The target is a DNA repair protein from Pseudomonas.

Target sequence: MQMSELDYQQALLRYLAERPELAAQLGLGPSSGRPWQPGDLSELQIQHASRLFDEEARLRGMGNWELALSFIARTPQELKRMTLEAHREIAEMVDMEWDQYCQLNHLHC

Starting minibinder sequence: SEEERKLEERLAKYLYNNYWRFRRRYGLSPSEAKKKVREIVIEMEKKVKNPVLKRLLREYKERLA

Predicted starting complex, target first:
Amino acid sequence: MQMSELDYQQALLRYLAERPELAAQLGLGPSSGRPWQPGDLSELQIQHASRLFDEEARLRGMGNWELALSFIARTPQELKRMTLEAHREIAEMVDMEWDQYCQLNHLHC
Amino acid sequence: SEEERKLEERLAKYLYNNYWRFRRRYGLSPSEAKKKVREIVIEMEKKVKNPVLKRLLREYKERLA
Repeated sequence: MQMSELDYQQALLRYLAERPELAAQLGLGPSSGRPWQPGDLSELQIQHASRLFDEEARLRGMGNWELALSFIARTPQELKRMTLEAHREIAEMVDMEWDQYCQLNHLHC
Repeated sequence: SEEERKLEERLAKYLYNNYWRFRRRYGLSPSEAKKKVREIVIEMEKKVKNPVLKRLLREYKERLA
């Protein structure tokens, strides 16, 4: 899996950079000198940001993990690869044959 | 059946979201996150009354063992 806990925090920060009004609600000041980095958020700020992020994903009709990848991937090709890698990990976790998993999840395999 | 398939699709999406929440927000390993998802399935089975959903939850409890 290419995505880690630090990558998730990066997704949150990129989401907040697009939504400065939400960053302000969390107590983050404008980043005039440099972008926020993973680790700049407290545990409480991460929890609050995560709730906002989960609601955004729900409003878009997607999983929170799908939304996170959309903020991390640099190209549509990278997004496709990362999405497939995530599905493969899930298929292993639920002990499901790949063809069966793809059929259940409407994936073009 | 079609209704059972749609119900499984919704259950699966719910469990996938929780798996990745444990993996990425909480930094758990794949095995630890799988165990947490299984705990969710076990607790859901106790509360759910719909017999189709209850059977699906029992199936996933075994898959996640």

Every structure and outcome here is a computed prediction, and none comes from measurement.

What happens when the binder's first helix takes two substitutions, Arg5 to Asn and Arg25 to Thr? This mutant is predicted to destabilize the complex, so the starting design remains the current lead. Asn5 gives up a hydrogen bond to the backbone of target Gln103. Arg25 lies against target Tyr8, hydrogen-bonds to Ser50 and forms a salt bridge with Asp54, whereas the short, neutral threonine only grazes Tyr8 and Ser50. Either loss could be responsible.

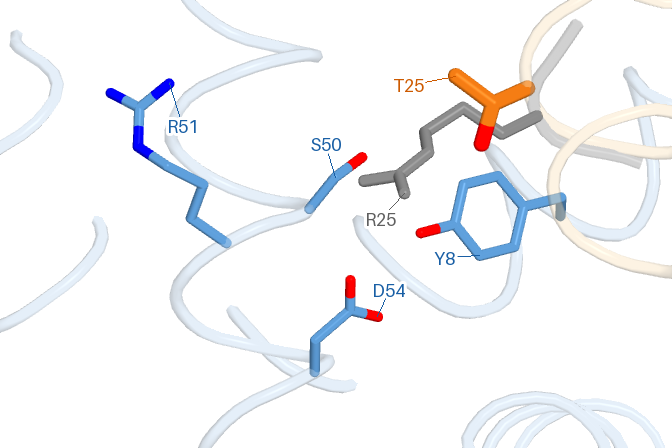
Arg25 to Thr, with the old side chain gray, the new one orange, and target Tyr8, Ser50 and Asp54 blue. Each close-up shows one of several predicted models, with close polar atoms joined by dashes; the text follows the consensus of the predictions, so the two can differ.

How about Arg5 to His, together with Lys34 to Arg in the second helix? The pair is predicted to destabilize the complex greatly. The original residues touch target Gln103 and Met93, respectively, but the mutant cannot be placed reliably on the target, so contacts offer no explanation.

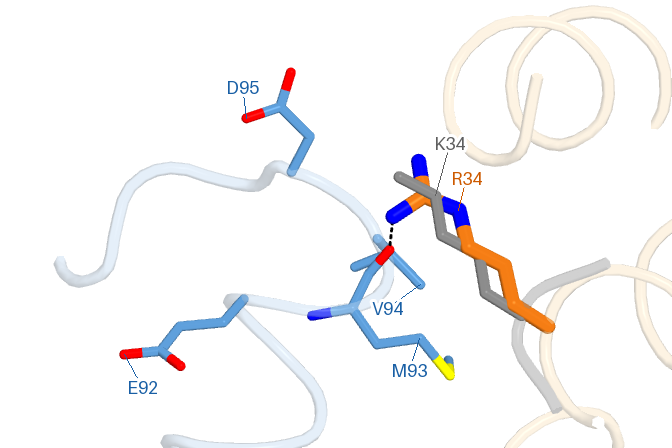
Lys34 to Arg, near target Glu92, Met93 and Val94.

What do Ala12 to Leu and Tyr16 to Met do in the first helix? Together they are predicted to stabilize the complex, and both enter the current lead. Alanine only brushes target Leu104, while the larger leucine reaches Tyr101. Methionine gives up tyrosine's contacts with target Tyr101 and Asn105, keeps Ile90 and adds Trp65. The two nonpolar side chains may fit this hydrophobic patch better, though neither can be credited alone.

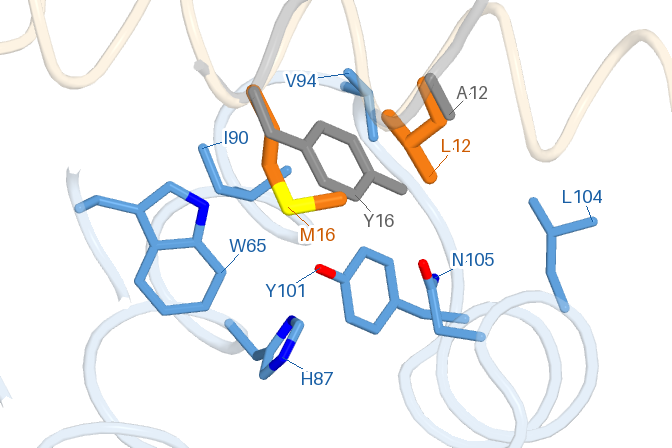
Ala12 to Leu and Tyr16 to Met, among target Trp65, Ile90 and Tyr101.

How does Lys34 to Tyr fare? It is predicted to destabilize the complex sharply. Both side chains rest against target Met93, but binder Arg63 loses its hydrogen bonds to the backbone of target Val94 and Asp95, suggesting an indirect cost.

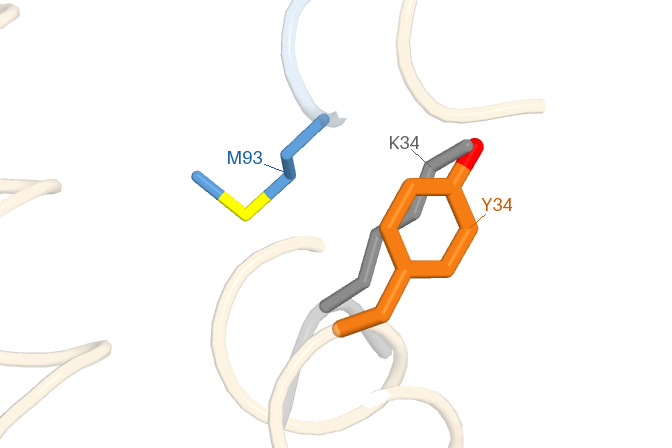
Lys34 to Tyr, beside target Met93.

What if Met16 goes back to Tyr, along with Asn50 to Asp in a binder loop? The combination is predicted to destabilize the complex. Tyrosine keeps target Trp65 and Ile90, adds Met93 and hydrogen-bonds to Glu89, while position 50 makes no lasting contact either way. These contacts do not explain the setback.

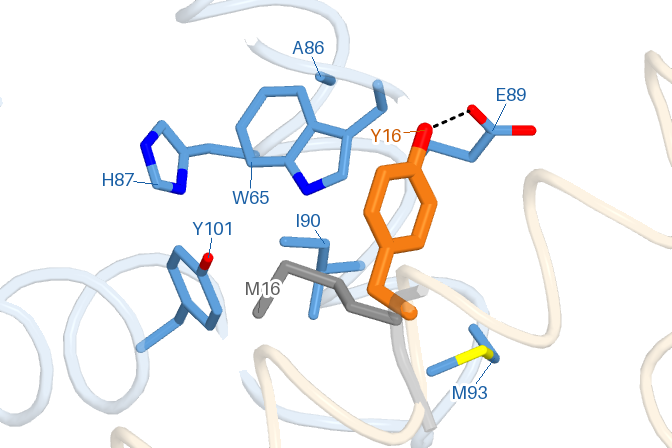
Met16 to Tyr, with target Trp65, Glu89, Ile90 and Met93.

What does Arg25 to Ala do on its own? The substitution is predicted to destabilize the complex. Alanine still touches target Tyr8 but loses Ser50 and the salt bridge to Asp54, which suggests that reach and positive charge matter here.

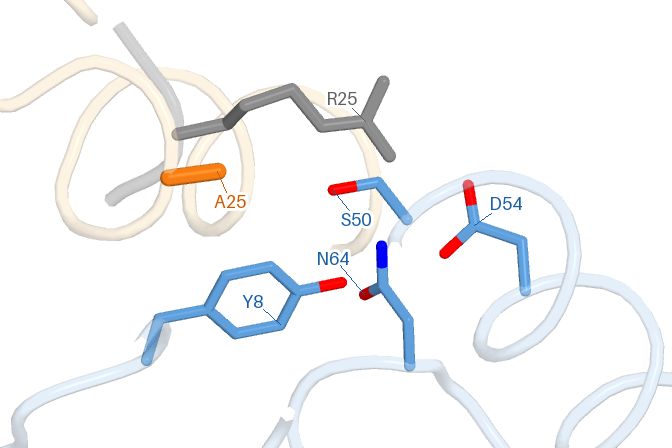
Arg25 to Ala, near target Tyr8, Ser50 and Asp54.

And Met16 to Trp? This mutant is predicted to destabilize the complex by a wide margin. Tryptophan adds contacts with target His87, Tyr101 and Asn105. However, binder Arg25 loses its salt bridge, and binder Asn17 shifts its hydrogen bond from target Trp65 to the Asn64 backbone. The rigid, bulky ring may push the helix out of position.

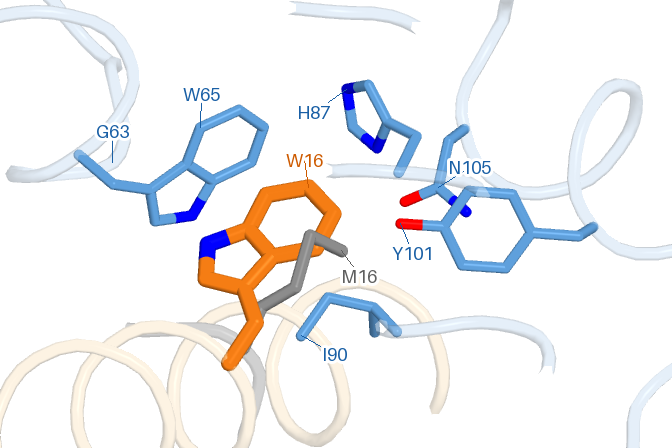
Met16 to Trp, among target Trp65, His87, Ile90 and Tyr101.

What follows from Trp20 to Lys and Arg21 to Val, neighbors in the first helix? A large destabilization of the complex is predicted. Lysine keeps tryptophan's contacts with target Trp65, Ala86 and Ile90 and forms a salt bridge with Glu89, but it offers less nonpolar surface. Valine cannot replace the salt bridge from Arg21 to target Asp54. Both changes may contribute.

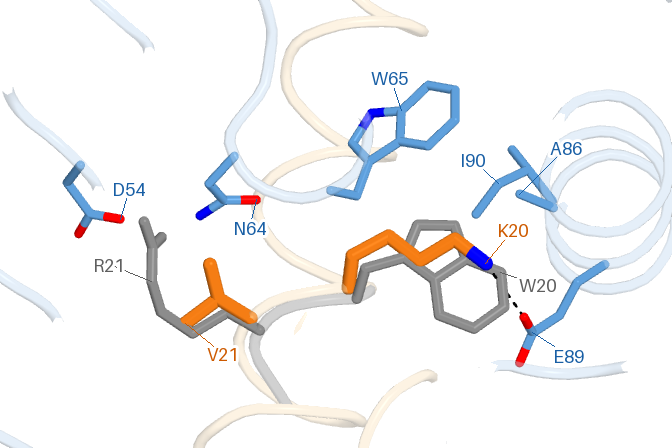
Trp20 to Lys and Arg21 to Val, with target Asp54, Trp65 and Glu89.

What about Arg23 to Gly, further along that helix? It is predicted to destabilize the complex strongly. The salt bridge to target Glu89 disappears, leaving only a glancing contact with Met1. Glycine also tends to loosen helices, which might explain why binder Asn17 loses its bond to target Trp65 and binder Arg25 leaves target Tyr8.

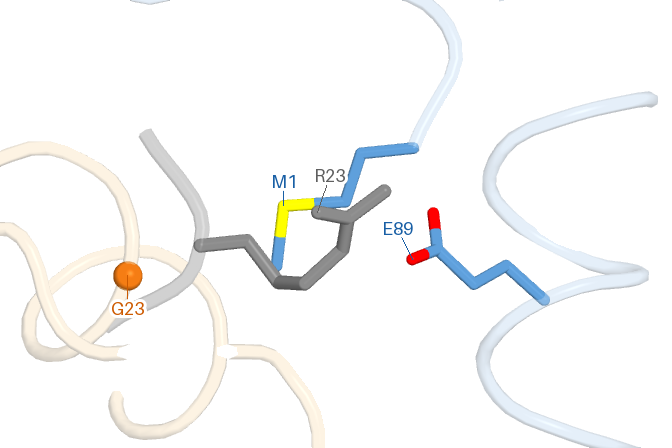
Arg23 to Gly, near target Met1 and Glu89.

How does Met16 to Leu work with Arg63 to Leu in the third helix? The two are predicted to destabilize the complex severely. Leu16 keeps target Trp65 and Ile90 and adds Ala86 and His87. The Leu63 side chain, though, cannot donate arginine's hydrogen bonds to the backbone of target Val94 and Asp95. That is a plausible cause, but binder Tyr19 and Trp20 also lose contacts, so Leu16 may share the blame.

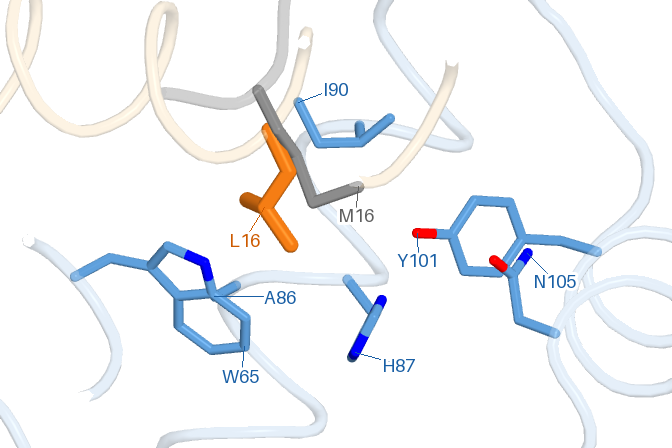
Met16 to Leu, with target Trp65, Ala86, His87 and Ile90.

What comes of Val37 to Met in the second helix, plus Arg63 to His? Again the prediction is a greatly destabilized complex. Position 37 only skims target Met93 with either side chain. Histidine sits against target Val94 and Asp95 without arginine's backbone hydrogen bonds, hinting that touching this stretch is not enough.

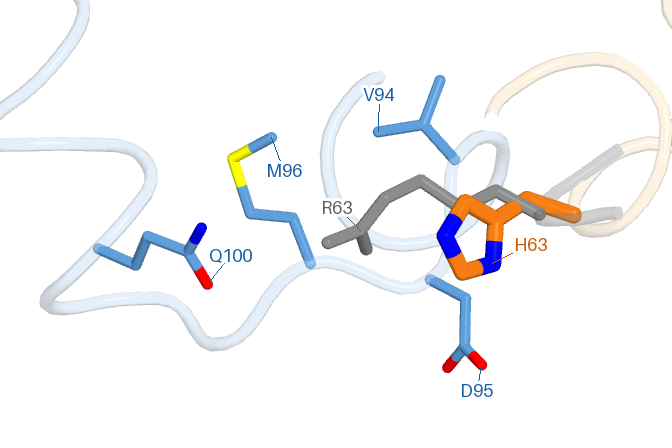
Arg63 to His, beside target Val94 and Asp95.

What is the effect of Tyr19 to Met and Arg23 to Leu in the first helix? They are predicted to destabilize the complex heavily. Both new side chains touch target Met93, and Met19 keeps Ile90, but the hydrogen bond and salt bridge to target Glu89 are gone. Nonpolar contact seems a poor trade for pairing with that carboxylate.

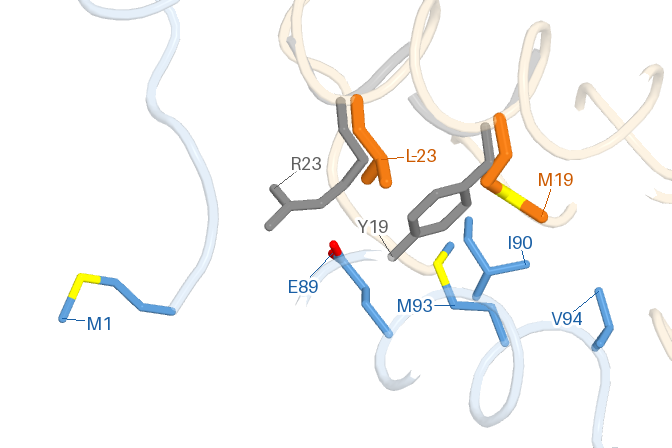
Tyr19 to Met and Arg23 to Leu, near target Glu89, Ile90 and Met93.

How do Leu12 to Lys and Lys34 to Val turn out? The complex is predicted to be far less stable. No trustworthy arrangement emerges, so the fate of their contacts with target Tyr101 and Met93 is unknown. Placing a charge in the hydrophobic patch facing position 12 is one possible problem.

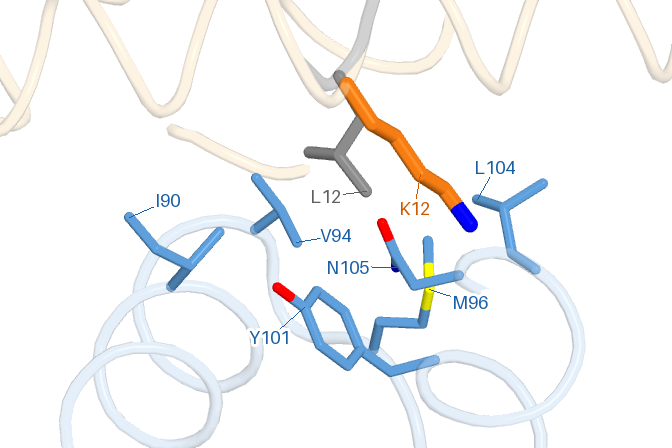
Leu12 to Lys, overlaid on the earlier design's pose, with target Ile90, Val94 and Tyr101.

What if Val37 to Phe accompanies Arg63 to Thr? This pairing is predicted to destabilize the complex greatly. Phenylalanine meets target Met93 and Val94 more fully than valine does, while threonine touches Asp95 but makes neither backbone hydrogen bond. Binder Arg25 also loses its salt bridge. The polar losses may outweigh the added packing.

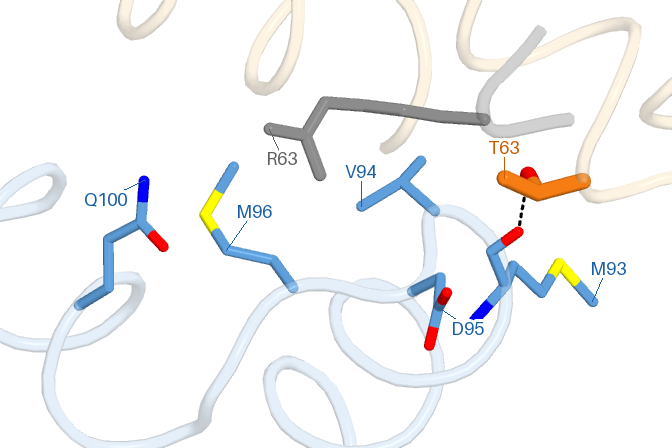
Arg63 to Thr, near target Met93, Val94 and Asp95.

How does Arg25 to Lys compare? It is predicted to leave the stability of the complex essentially unchanged, and the current lead keeps arginine. Lysine retains the contact with target Tyr8 and the salt bridge to Asp54, and it hydrogen-bonds to Ser50. Set beside the alanine and threonine mutants, this suggests that either long, positive side chain will serve.

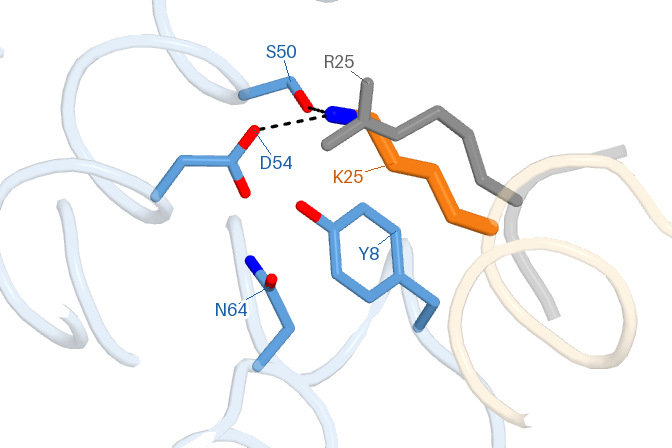
Arg25 to Lys, with target Tyr8, Ser50 and Asp54.

What does Arg24 to Leu do next door? The substitution is predicted to stabilize the complex and joins the current lead. Arginine leans on target Met3, whereas leucine settles among Leu6, Tyr8 and Trp65. These largely nonpolar neighbors probably suit it better than they would a charge. Binder Trp20 also picks up target Met3, and binder Met16 reaches target Ala86.

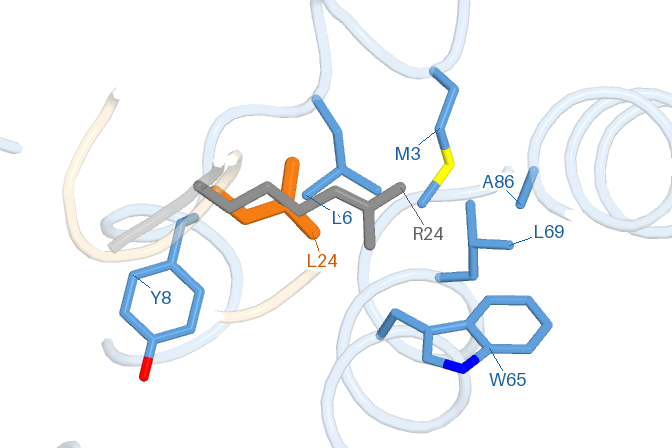
Arg24 to Leu, among target Met3, Leu6, Tyr8 and Trp65.

The best design overall carries Ala12 to Leu, Tyr16 to Met and Arg24 to Leu. Together they are predicted to stabilize the complex greatly relative to the start, with a confidently modelled interface.

Final sequence: SEEERKLEERLLKYLMNNYWRFRLRYGLSPSEAKKKVREIVIEMEKKVKNPVLKRLLREYKERLA

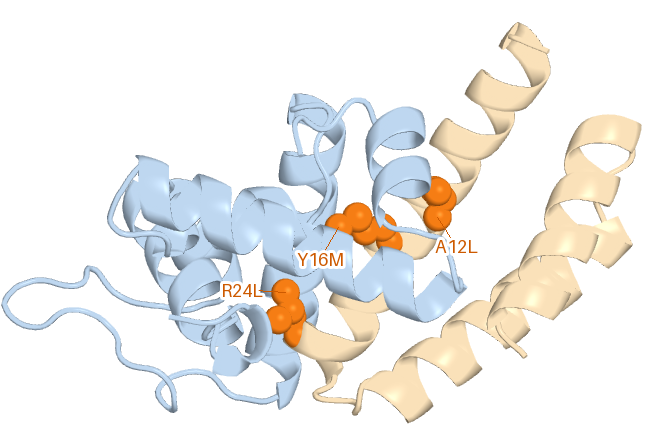
The final complex, with the target pale blue, the binder pale orange and the substituted side chains as orange spheres.

For this target, the predictions favor a hydrophobic stripe along the binder's first helix. Leu12 meets target Val94 and Tyr101, Met16 and Trp20 cover target Trp65, Ala86 and Ile90, and Leu24 extends the stripe to target Leu6 and Tyr8.

Around that stripe, they favor matched polar partners: long, positive side chains at binder positions 21 and 25 for target Asp54, binder Tyr19 and Arg23 for target Glu89, and binder Arg63 for the backbone of target Val94 and Asp95. The case for positions 19, 20, 21 and 63 is less direct, since each changes only alongside another residue.

The predictions argue against large aromatics at binder positions 16 and 34, glycine at 23 and short side chains at 25. Extra nonpolar contact is favored where the surrounding salt bridges and Arg63's hydrogen bonds survive, and disfavored where it comes at their expense.